# Side-chain replacements in a nanobody against DivIVA

The target is the cell division protein DivIVA from Brevibacillus.

Target sequence: MSKKYFTPEEANELLPYVRAELSFMQEAKRTFYKLYQQREEVKKLLPVDESELFAVECRLEFMELEAKARITRLLEKGVQVKDVDIGLFDFPAMINGEEVLLCWREGESEITHYHGLHEGFQGRKKLE

Starting nanobody, numbered sequentially along the chain: QVQLVESGGGLVQAGGSLRLSCTASGRSLSSFNLAWFRQAPGKERDRVSAISGVFGITWYHDSVKGRFTISRDNAKNTVYLQMNSLKPEDTAVYYCAASWFFFGDSPDDYYYWGQGTQVTVSS

The predicted pose of the binder on its target:
Amino acid sequence: MSKKYFTPEEANELLPYVRAELSFMQEAKRTFYKLYQQREEVKKLLPVDESELFAVECRLEFMELEAKARITRLLEKGVQVKDVDIGLFDFPAMINGEEVLLCWREGESEITHYHGLHEGFQGRKKLE
Amino acid sequence: QVQLVESGGGLVQAGGSLRLSCTASGRSLSSFNLAWFRQAPGKERDRVSAISGVFGITWYHDSVKGRFTISRDNAKNTVYLQMNSLKPEDTAVYYCAASWFFFGDSPDDYYYWGQGTQVTVSS
């Protein structure tokens, strides 16, 4: 498998897709948390409603599988998911022959920063 | 194949603290559901704490909530259990476990297991 390297233009063109996936993942996390709490409550009932427990567990399993599939598709496009909670994504790139990571955070209208492979968000620099 | 190795167990007085570590080799633990189970003599293996793979949702058994904290460091391929305010009732062998598919509370839901580390809390 060859590694995908992005230009800033290519990465910015993918941002609408990345934003949609981020929004999905953040909402899915909230829903998953609520469903897991519901599962815990159902298990405490006397008697346990086995039909409801089965339904909730199936939904939880489906949500986990769908989320993993979406993360895999992002990775297949070359996008690195760094933090879903704060919305942090990196895109491998080459600048002056050096491998770097273009860096996008939720709320930024476009990609304007990069950092080294071993640096994090705090070490990022502006694109010139 | 995934191999899980626990460390950090030992003997501690009631009220003390220990930090358990579980490091994986062979495969990244990223996106795996991870859990700590414990088994006291004569008892079944029960889930103590867990952290879901993609979503990062943490779960704690009521008996440890507020005292134990699960965390993961994907860069070090390691999951931790910080155990504070330890009680004699926490005495058990602690196991690290991993599962890809289901964030479950039964040992049968987890495919990879460590060998266990003993935690003994004395009065």

All structures and effects on binding here are computed from a model of the interface, not measured.

## 1. Phe55→Gln

Is Phe55→Gln predicted to make the nanobody a weaker binder of DivIVA? Yes, much weaker. In the starting design, which is the first baseline, this CDR2 ring lies against the target's Ala28, Lys29, Phe32, Glu64 and Ala67, and its backbone hydrogen-bonds to Lys29. With glutamine, the nanobody cannot be placed reliably. A polar amide is probably a poor substitute for a ring on this largely nonpolar patch.

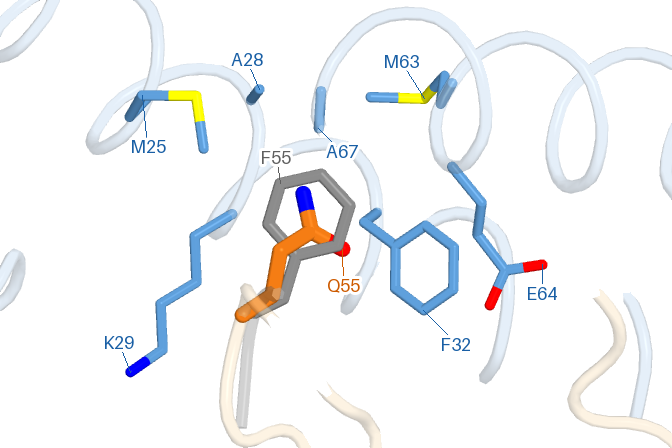
Phe55→Gln overlaid on the baseline pose, with the old side chain gray, the new one orange and target residues, including Ala28, Lys29 and Phe32, blue. Here and below, any dashes link polar atoms that lie close in one sampled model; some don't hold up in repeat predictions, and the text doesn't count them.

## 2. Phe103→Lys

Is the Phe103→Lys candidate a stronger predicted binder than the baseline? Yes, far stronger, and it becomes the baseline. The CDR3 phenylalanine rests on the target's Tyr36, whereas lysine only grazes Arg39 and Glu61.

Elsewhere, binder Ser52 meets target Phe32, and the Val54 backbone gains a hydrogen bond to target Glu64. Framework Arg47 loses its bond to Tyr36 and sits near target Lys43. Lysine's own contacts hardly explain the gain, so removing the ring may let the loops settle better.

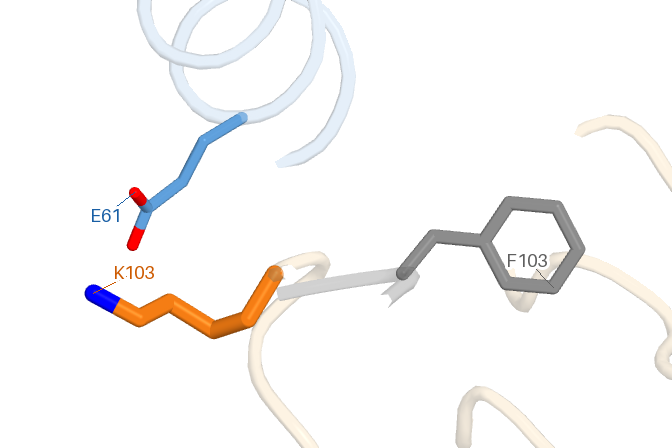
Phe103→Lys near target Glu61, with the old binder overlaid on the new pose.

## 3. Lys103→His

Is Lys103→His tolerated without loss of predicted affinity? No, affinity is lost in the model, and lysine stays. Histidine gives up the light touches on target Arg39 and Glu61 and finds no lasting partner, although binder Phe55 picks up target Glu64. A flexible chain may suit this position better than a ring, but the contacts offer little explanation.

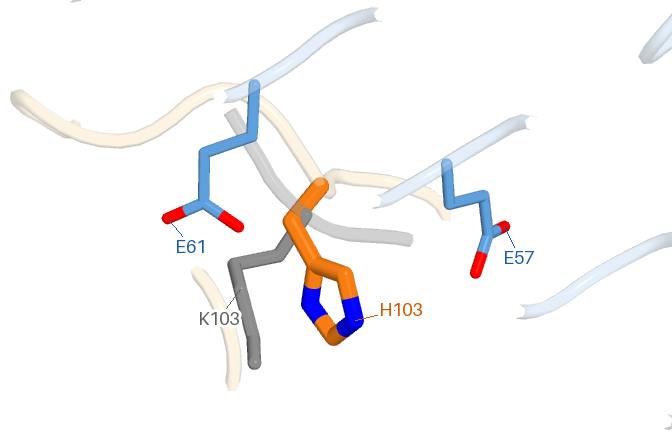
Lys103→His beside target Glu57 and Glu61.

## 4. Val54→His

Does Val54→His weaken predicted binding? Yes, greatly, so valine is kept. This CDR2 residue nestles against the target's Glu64, Ala67 and Lys68, with a backbone hydrogen bond to Glu64. The histidine candidate has no dependable pose. Its larger, more polar ring probably fits badly where a branched hydrocarbon meets the target helix.

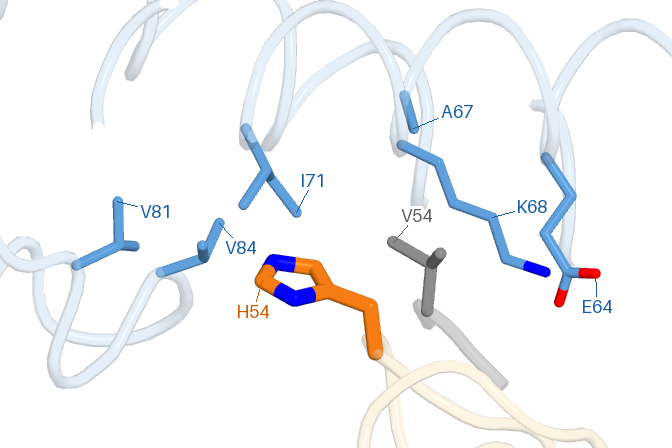
Val54→His overlaid on the baseline pose, near target Glu64, Ala67, Lys68 and Ile71.

## 5. Phe102→Asn/Lys103→Leu/Gly104→Asn

Is Phe102→Asn/Lys103→Leu/Gly104→Asn expected to bind more strongly than the baseline? No, far more weakly, and it is dropped. In the baseline CDR3, Phe102 lies against target Phe32, Tyr36 and Leu60, while Lys103 and Gly104 only brush the surface. No convincing complex emerges for the candidate. Putting an amide on that hydrophobic patch is a plausible cause, but the three effects cannot be separated.

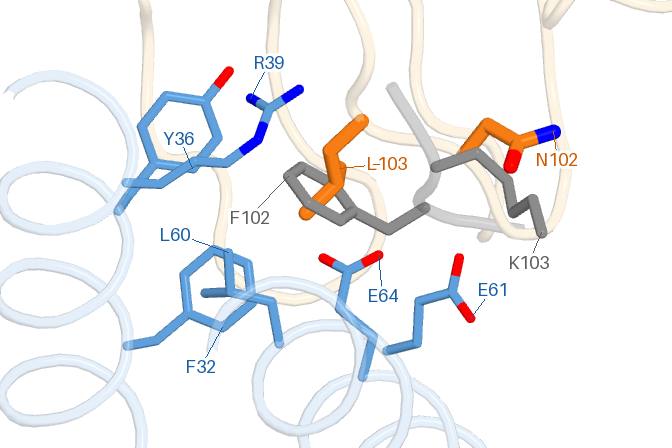
Phe102→Asn and Lys103→Leu with target Phe32, Tyr36, Leu60 and Glu61.

## 6. Phe102→Leu/Gly104→Val/Asp105→Met

Can the nanobody take Phe102→Leu/Gly104→Val/Asp105→Met without losing predicted affinity? No, the computed loss is large, and the baseline stands. Leu102 trades the ring's hydrophobic contacts for a backbone hydrogen bond to target Glu61. Val104 leans on target Glu57, and binder Ile57 reaches target Lys29.

Asp105, however, forms salt bridges with target Arg39 and Lys43, and uncharged methionine holds on to nothing in their place. The lost charge pairs and packing together probably outweigh the additions.

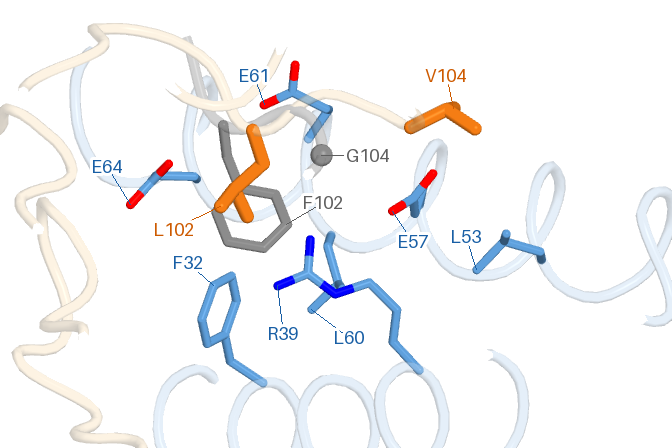
Phe102→Leu and Gly104→Val with target Phe32, Glu57, Leu60 and Glu61.

## 7. Asn33→Arg/Val54→Pro/Phe55→Tyr

Does Asn33→Arg/Val54→Pro/Phe55→Tyr make a weaker binder in the model? Yes, a much weaker one, and nothing is carried forward. In the baseline, Asn33 of CDR1 and the Val54 backbone both hydrogen-bond to target Glu64, while Phe55 covers the patch around target Ala28.

The candidate's placement is too uncertain to read contacts from. Arginine adds bulk, proline restricts the loop and removes a backbone hydrogen-bond donor, and tyrosine brings a hydroxyl to a nonpolar site. Any of these could be responsible.

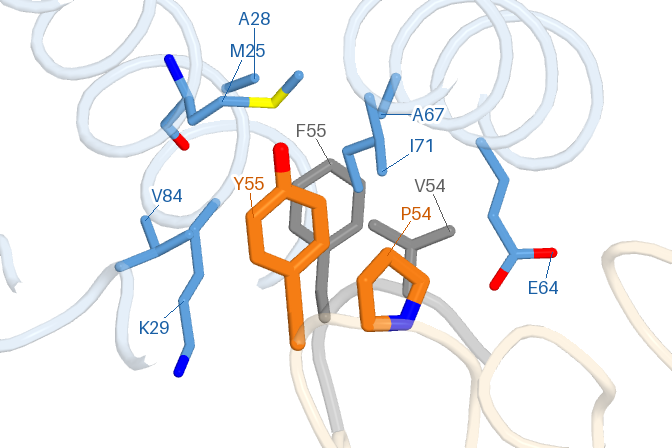
Phe55→Tyr and Val54→Pro overlaid on the baseline pose, near target Ala28, Lys29, Glu64 and Ala67.

## 8. Val54→Asn/Phe55→Glu/Phe102→Val

Is Val54→Asn/Phe55→Glu/Phe102→Val a stronger predicted binder than the baseline? No, it is far weaker and is set aside. All three original side chains make nonpolar contacts, Val54 around target Ala67 and both rings with target Phe32. The model finds no trustworthy arrangement for the candidate. The polar CDR2 replacements are reasonable suspects, given candidates 1 and 4, though none is tested alone here.

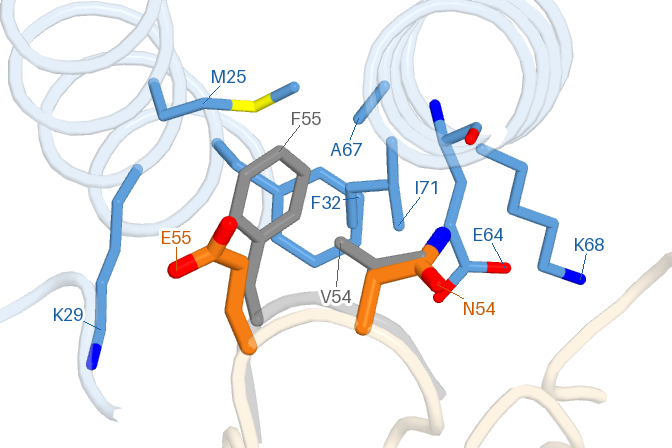
Phe55→Glu and Val54→Asn overlaid on the baseline pose, near target Lys29, Phe32, Glu64 and Lys68.

## 9. Phe102→Val

Is Phe102→Val alone tolerated without loss of affinity? Yes, and predicted affinity even improves, so Val102 joins Lys103 in the baseline. Valine keeps the contacts with target Phe32, Tyr36 and Leu60 and adds Glu61 and Glu64. The backbones of Val102 and Lys103 now both hydrogen-bond to Glu61, and binder Phe101 shifts from target Leu65 to Glu61.

The smaller side chain seems to let CDR3 sit closer, despite bringing Lys103 near the like charge of target Arg39. The same replacement is part of candidate 8, which shows how a group can hide a useful member.

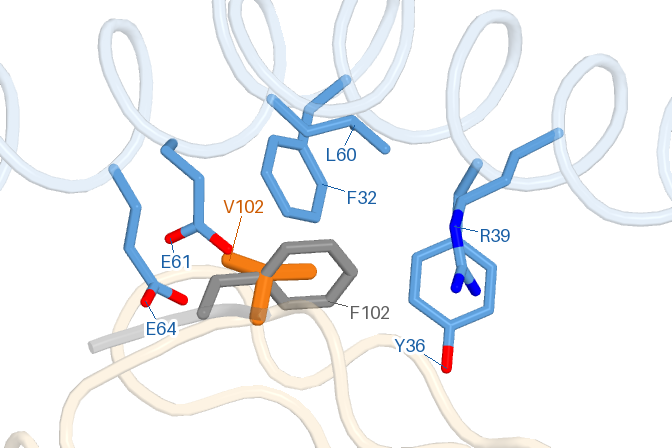
Phe102→Val among target Phe32, Tyr36, Leu60, Glu61 and Glu64.

## 10. Ser31→Tyr

Does Ser31→Tyr make the nanobody a weaker binder? No, predicted binding is essentially unchanged, and serine stays. Either CDR1 residue touches target Lys68 and hydrogen-bonds to it through the backbone. Tyrosine also reaches target Ile71, with no evident benefit. A bond made by the backbone may explain why such different side chains serve equally well.

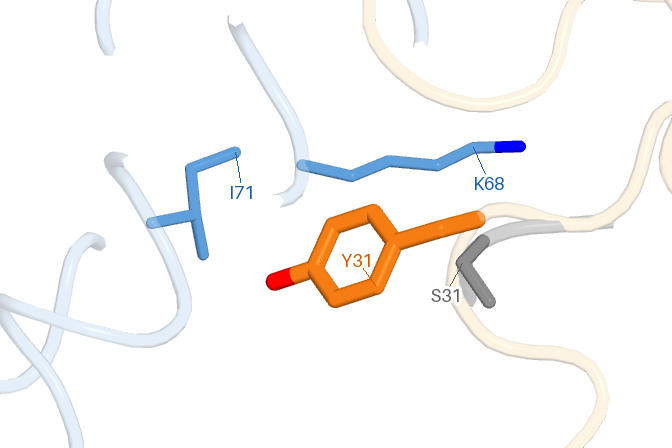
Ser31→Tyr beside target Lys68 and Ile71.

## 11. Ser52→Thr

Is the Ser52→Thr candidate predicted to bind more strongly than the baseline? No, the two are about equivalent, and the baseline is retained. In CDR2, threonine keeps serine's contact with target Phe32 and adds Tyr36, while binder Val102 loses touch with target Leu60. The extra methyl group appears to redistribute packing without improving it.

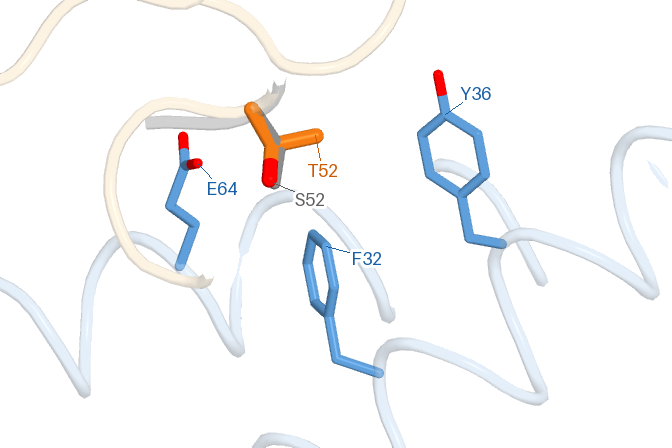
Ser52→Thr with target Phe32, Tyr36 and Glu64.

## 12. Val54→Ile

Is Val54→Ile tolerated without loss of affinity? Yes, with predicted affinity about the same, so the baseline does not change. Isoleucine preserves the backbone hydrogen bond to target Glu64 and the packing against Ala67 and Lys68, though it no longer packs against Glu64. Unlike histidine, it retains valine's branched, nonpolar character, which is probably why it fits.

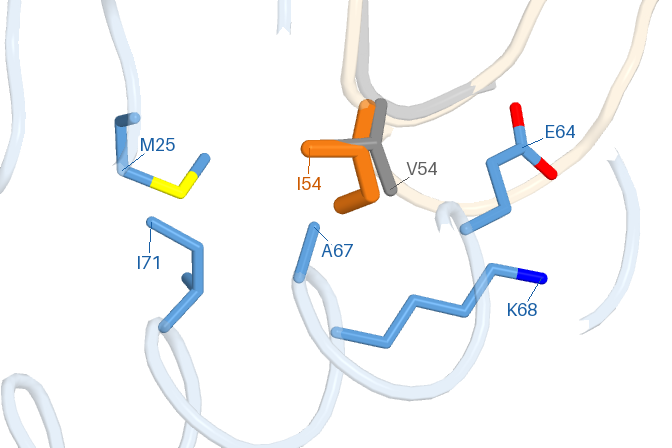
Val54→Ile with target Glu64, Ala67, Lys68 and Ile71.

## 13. Ser52→Ala/Trp100→Ser/Asp105→Tyr

Does Ser52→Ala/Trp100→Ser/Asp105→Tyr weaken computed binding? Yes, severely, and the candidate is discarded. Ala52 touches target Tyr36 instead of Phe32. In CDR3, Ser100 only skims target Lys68, lacking Trp100's backbone hydrogen bond. Tyr105 lies against target Arg39, Lys43 and Glu57 and hydrogen-bonds to Arg39 and Glu57, but aspartate's salt bridges are gone.

Binder Asn33 and Gly53 also lose their bonds to target Glu64. Gains such as a salt bridge from binder Arg47 to target Glu40 apparently cannot make up for the disrupted polar network, and no single replacement can be blamed.

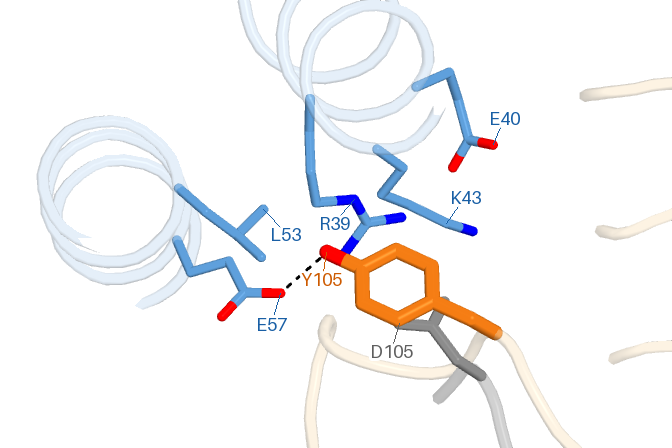
Asp105→Tyr with target Arg39, Glu40, Lys43 and Glu57.

## 14. Asn33→Ser/Ser52→Thr/Ile57→Val

Is Asn33→Ser/Ser52→Thr/Ile57→Val a stronger binder than the baseline? No, it is predicted to be roughly equal and is not adopted. Ser33 loses the hydrogen bond to target Glu64. In CDR2, the shorter Val57 lets go of target Lys29 but keeps Phe32, Tyr33 and Tyr36. Meanwhile, binder Thr52 adds Tyr36 and Phe55 adds Glu64, so small gains may offset small losses.

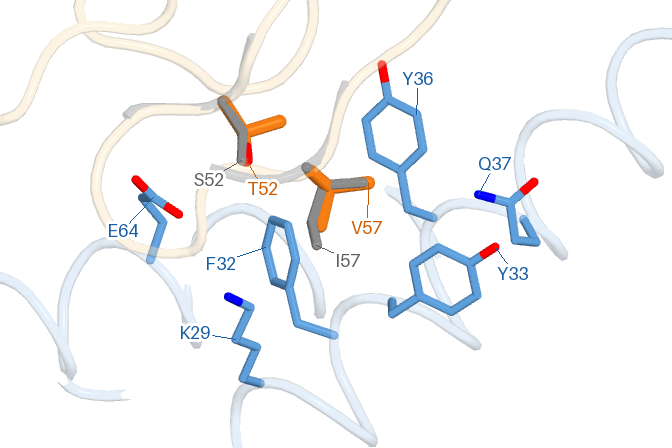
Ile57→Val and Ser52→Thr with target Lys29, Phe32, Tyr33 and Tyr36.

## 15. Ser31→Tyr/Gly53→Ala/Val54→Ile

Is Ser31→Tyr/Gly53→Ala/Val54→Ile tolerated without loss of affinity? Yes, predicted affinity even rises, and this becomes the baseline. Tyr31 keeps the interactions with target Lys68 and adds a hydrogen bond to Thr72. In CDR2, Ala53 rests against target Glu64, and Ile54 spans Ala67, Lys68 and now Ile71. Both positions give up their backbone bonds to Glu64.

Tyr31 and Ile54 are each neutral alone, and Ala53 is never tested alone. The gain may therefore come from alanine or from the three fitting the helix together.

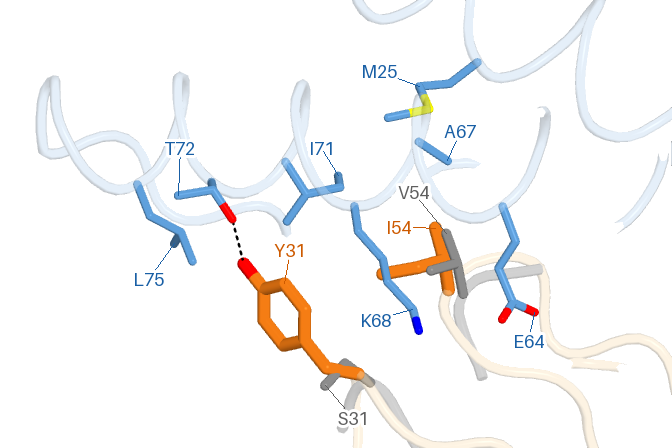
Val54→Ile and Ser31→Tyr with target Ala67, Lys68, Ile71 and Thr72.

## What the predictions favor

The best design is candidate 15, which carries Ser31→Tyr/Gly53→Ala/Val54→Ile/Phe102→Val/Phe103→Lys. Its interface is modelled with confidence, and it is predicted to bind far more strongly than the starting nanobody.

Final sequence: QVQLVESGGGLVQAGGSLRLSCTASGRSLSYFNLAWFRQAPGKERDRVSAISAIFGITWYHDSVKGRFTISRDNAKNTVYLQMNSLKPEDTAVYYCAASWFVKGDSPDDYYYWGQGTQVTVSS

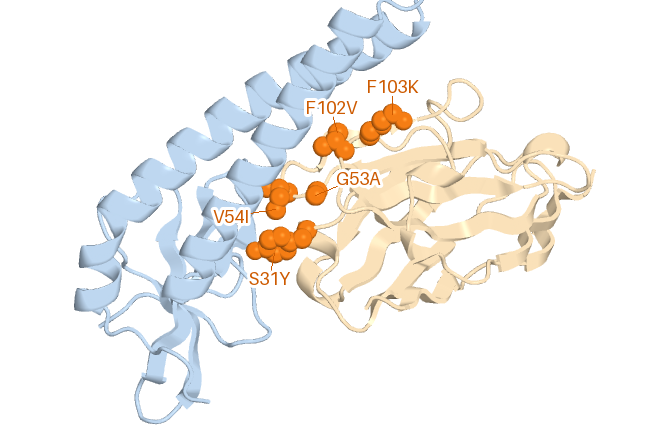
The final complex, with the target pale blue, the binder pale orange and side chains that differ from the start as orange spheres.

The predictions favor nonpolar CDR2 side chains against the target's helices: phenylalanine at 55 beside target Ala28 and Phe32, and valine or isoleucine at 54 and 57. In CDR3, they prefer compact valine at 102 and flexible lysine at 103 to the original rings, with both backbones bonding to target Glu61. Binder Tyr31, Ala53 and Ile54 help as a set along the helix bearing target Glu64 to Thr72.

Binder Asp105, paired with target Arg39 and Lys43, and Trp100, against target Lys68, look worth keeping, although they are only replaced in groups. Position 52 accepts serine or threonine. The replacements to avoid are polar ones at 54 and 55 and a ring at 103, and added contacts alone are no assurance of better predicted binding.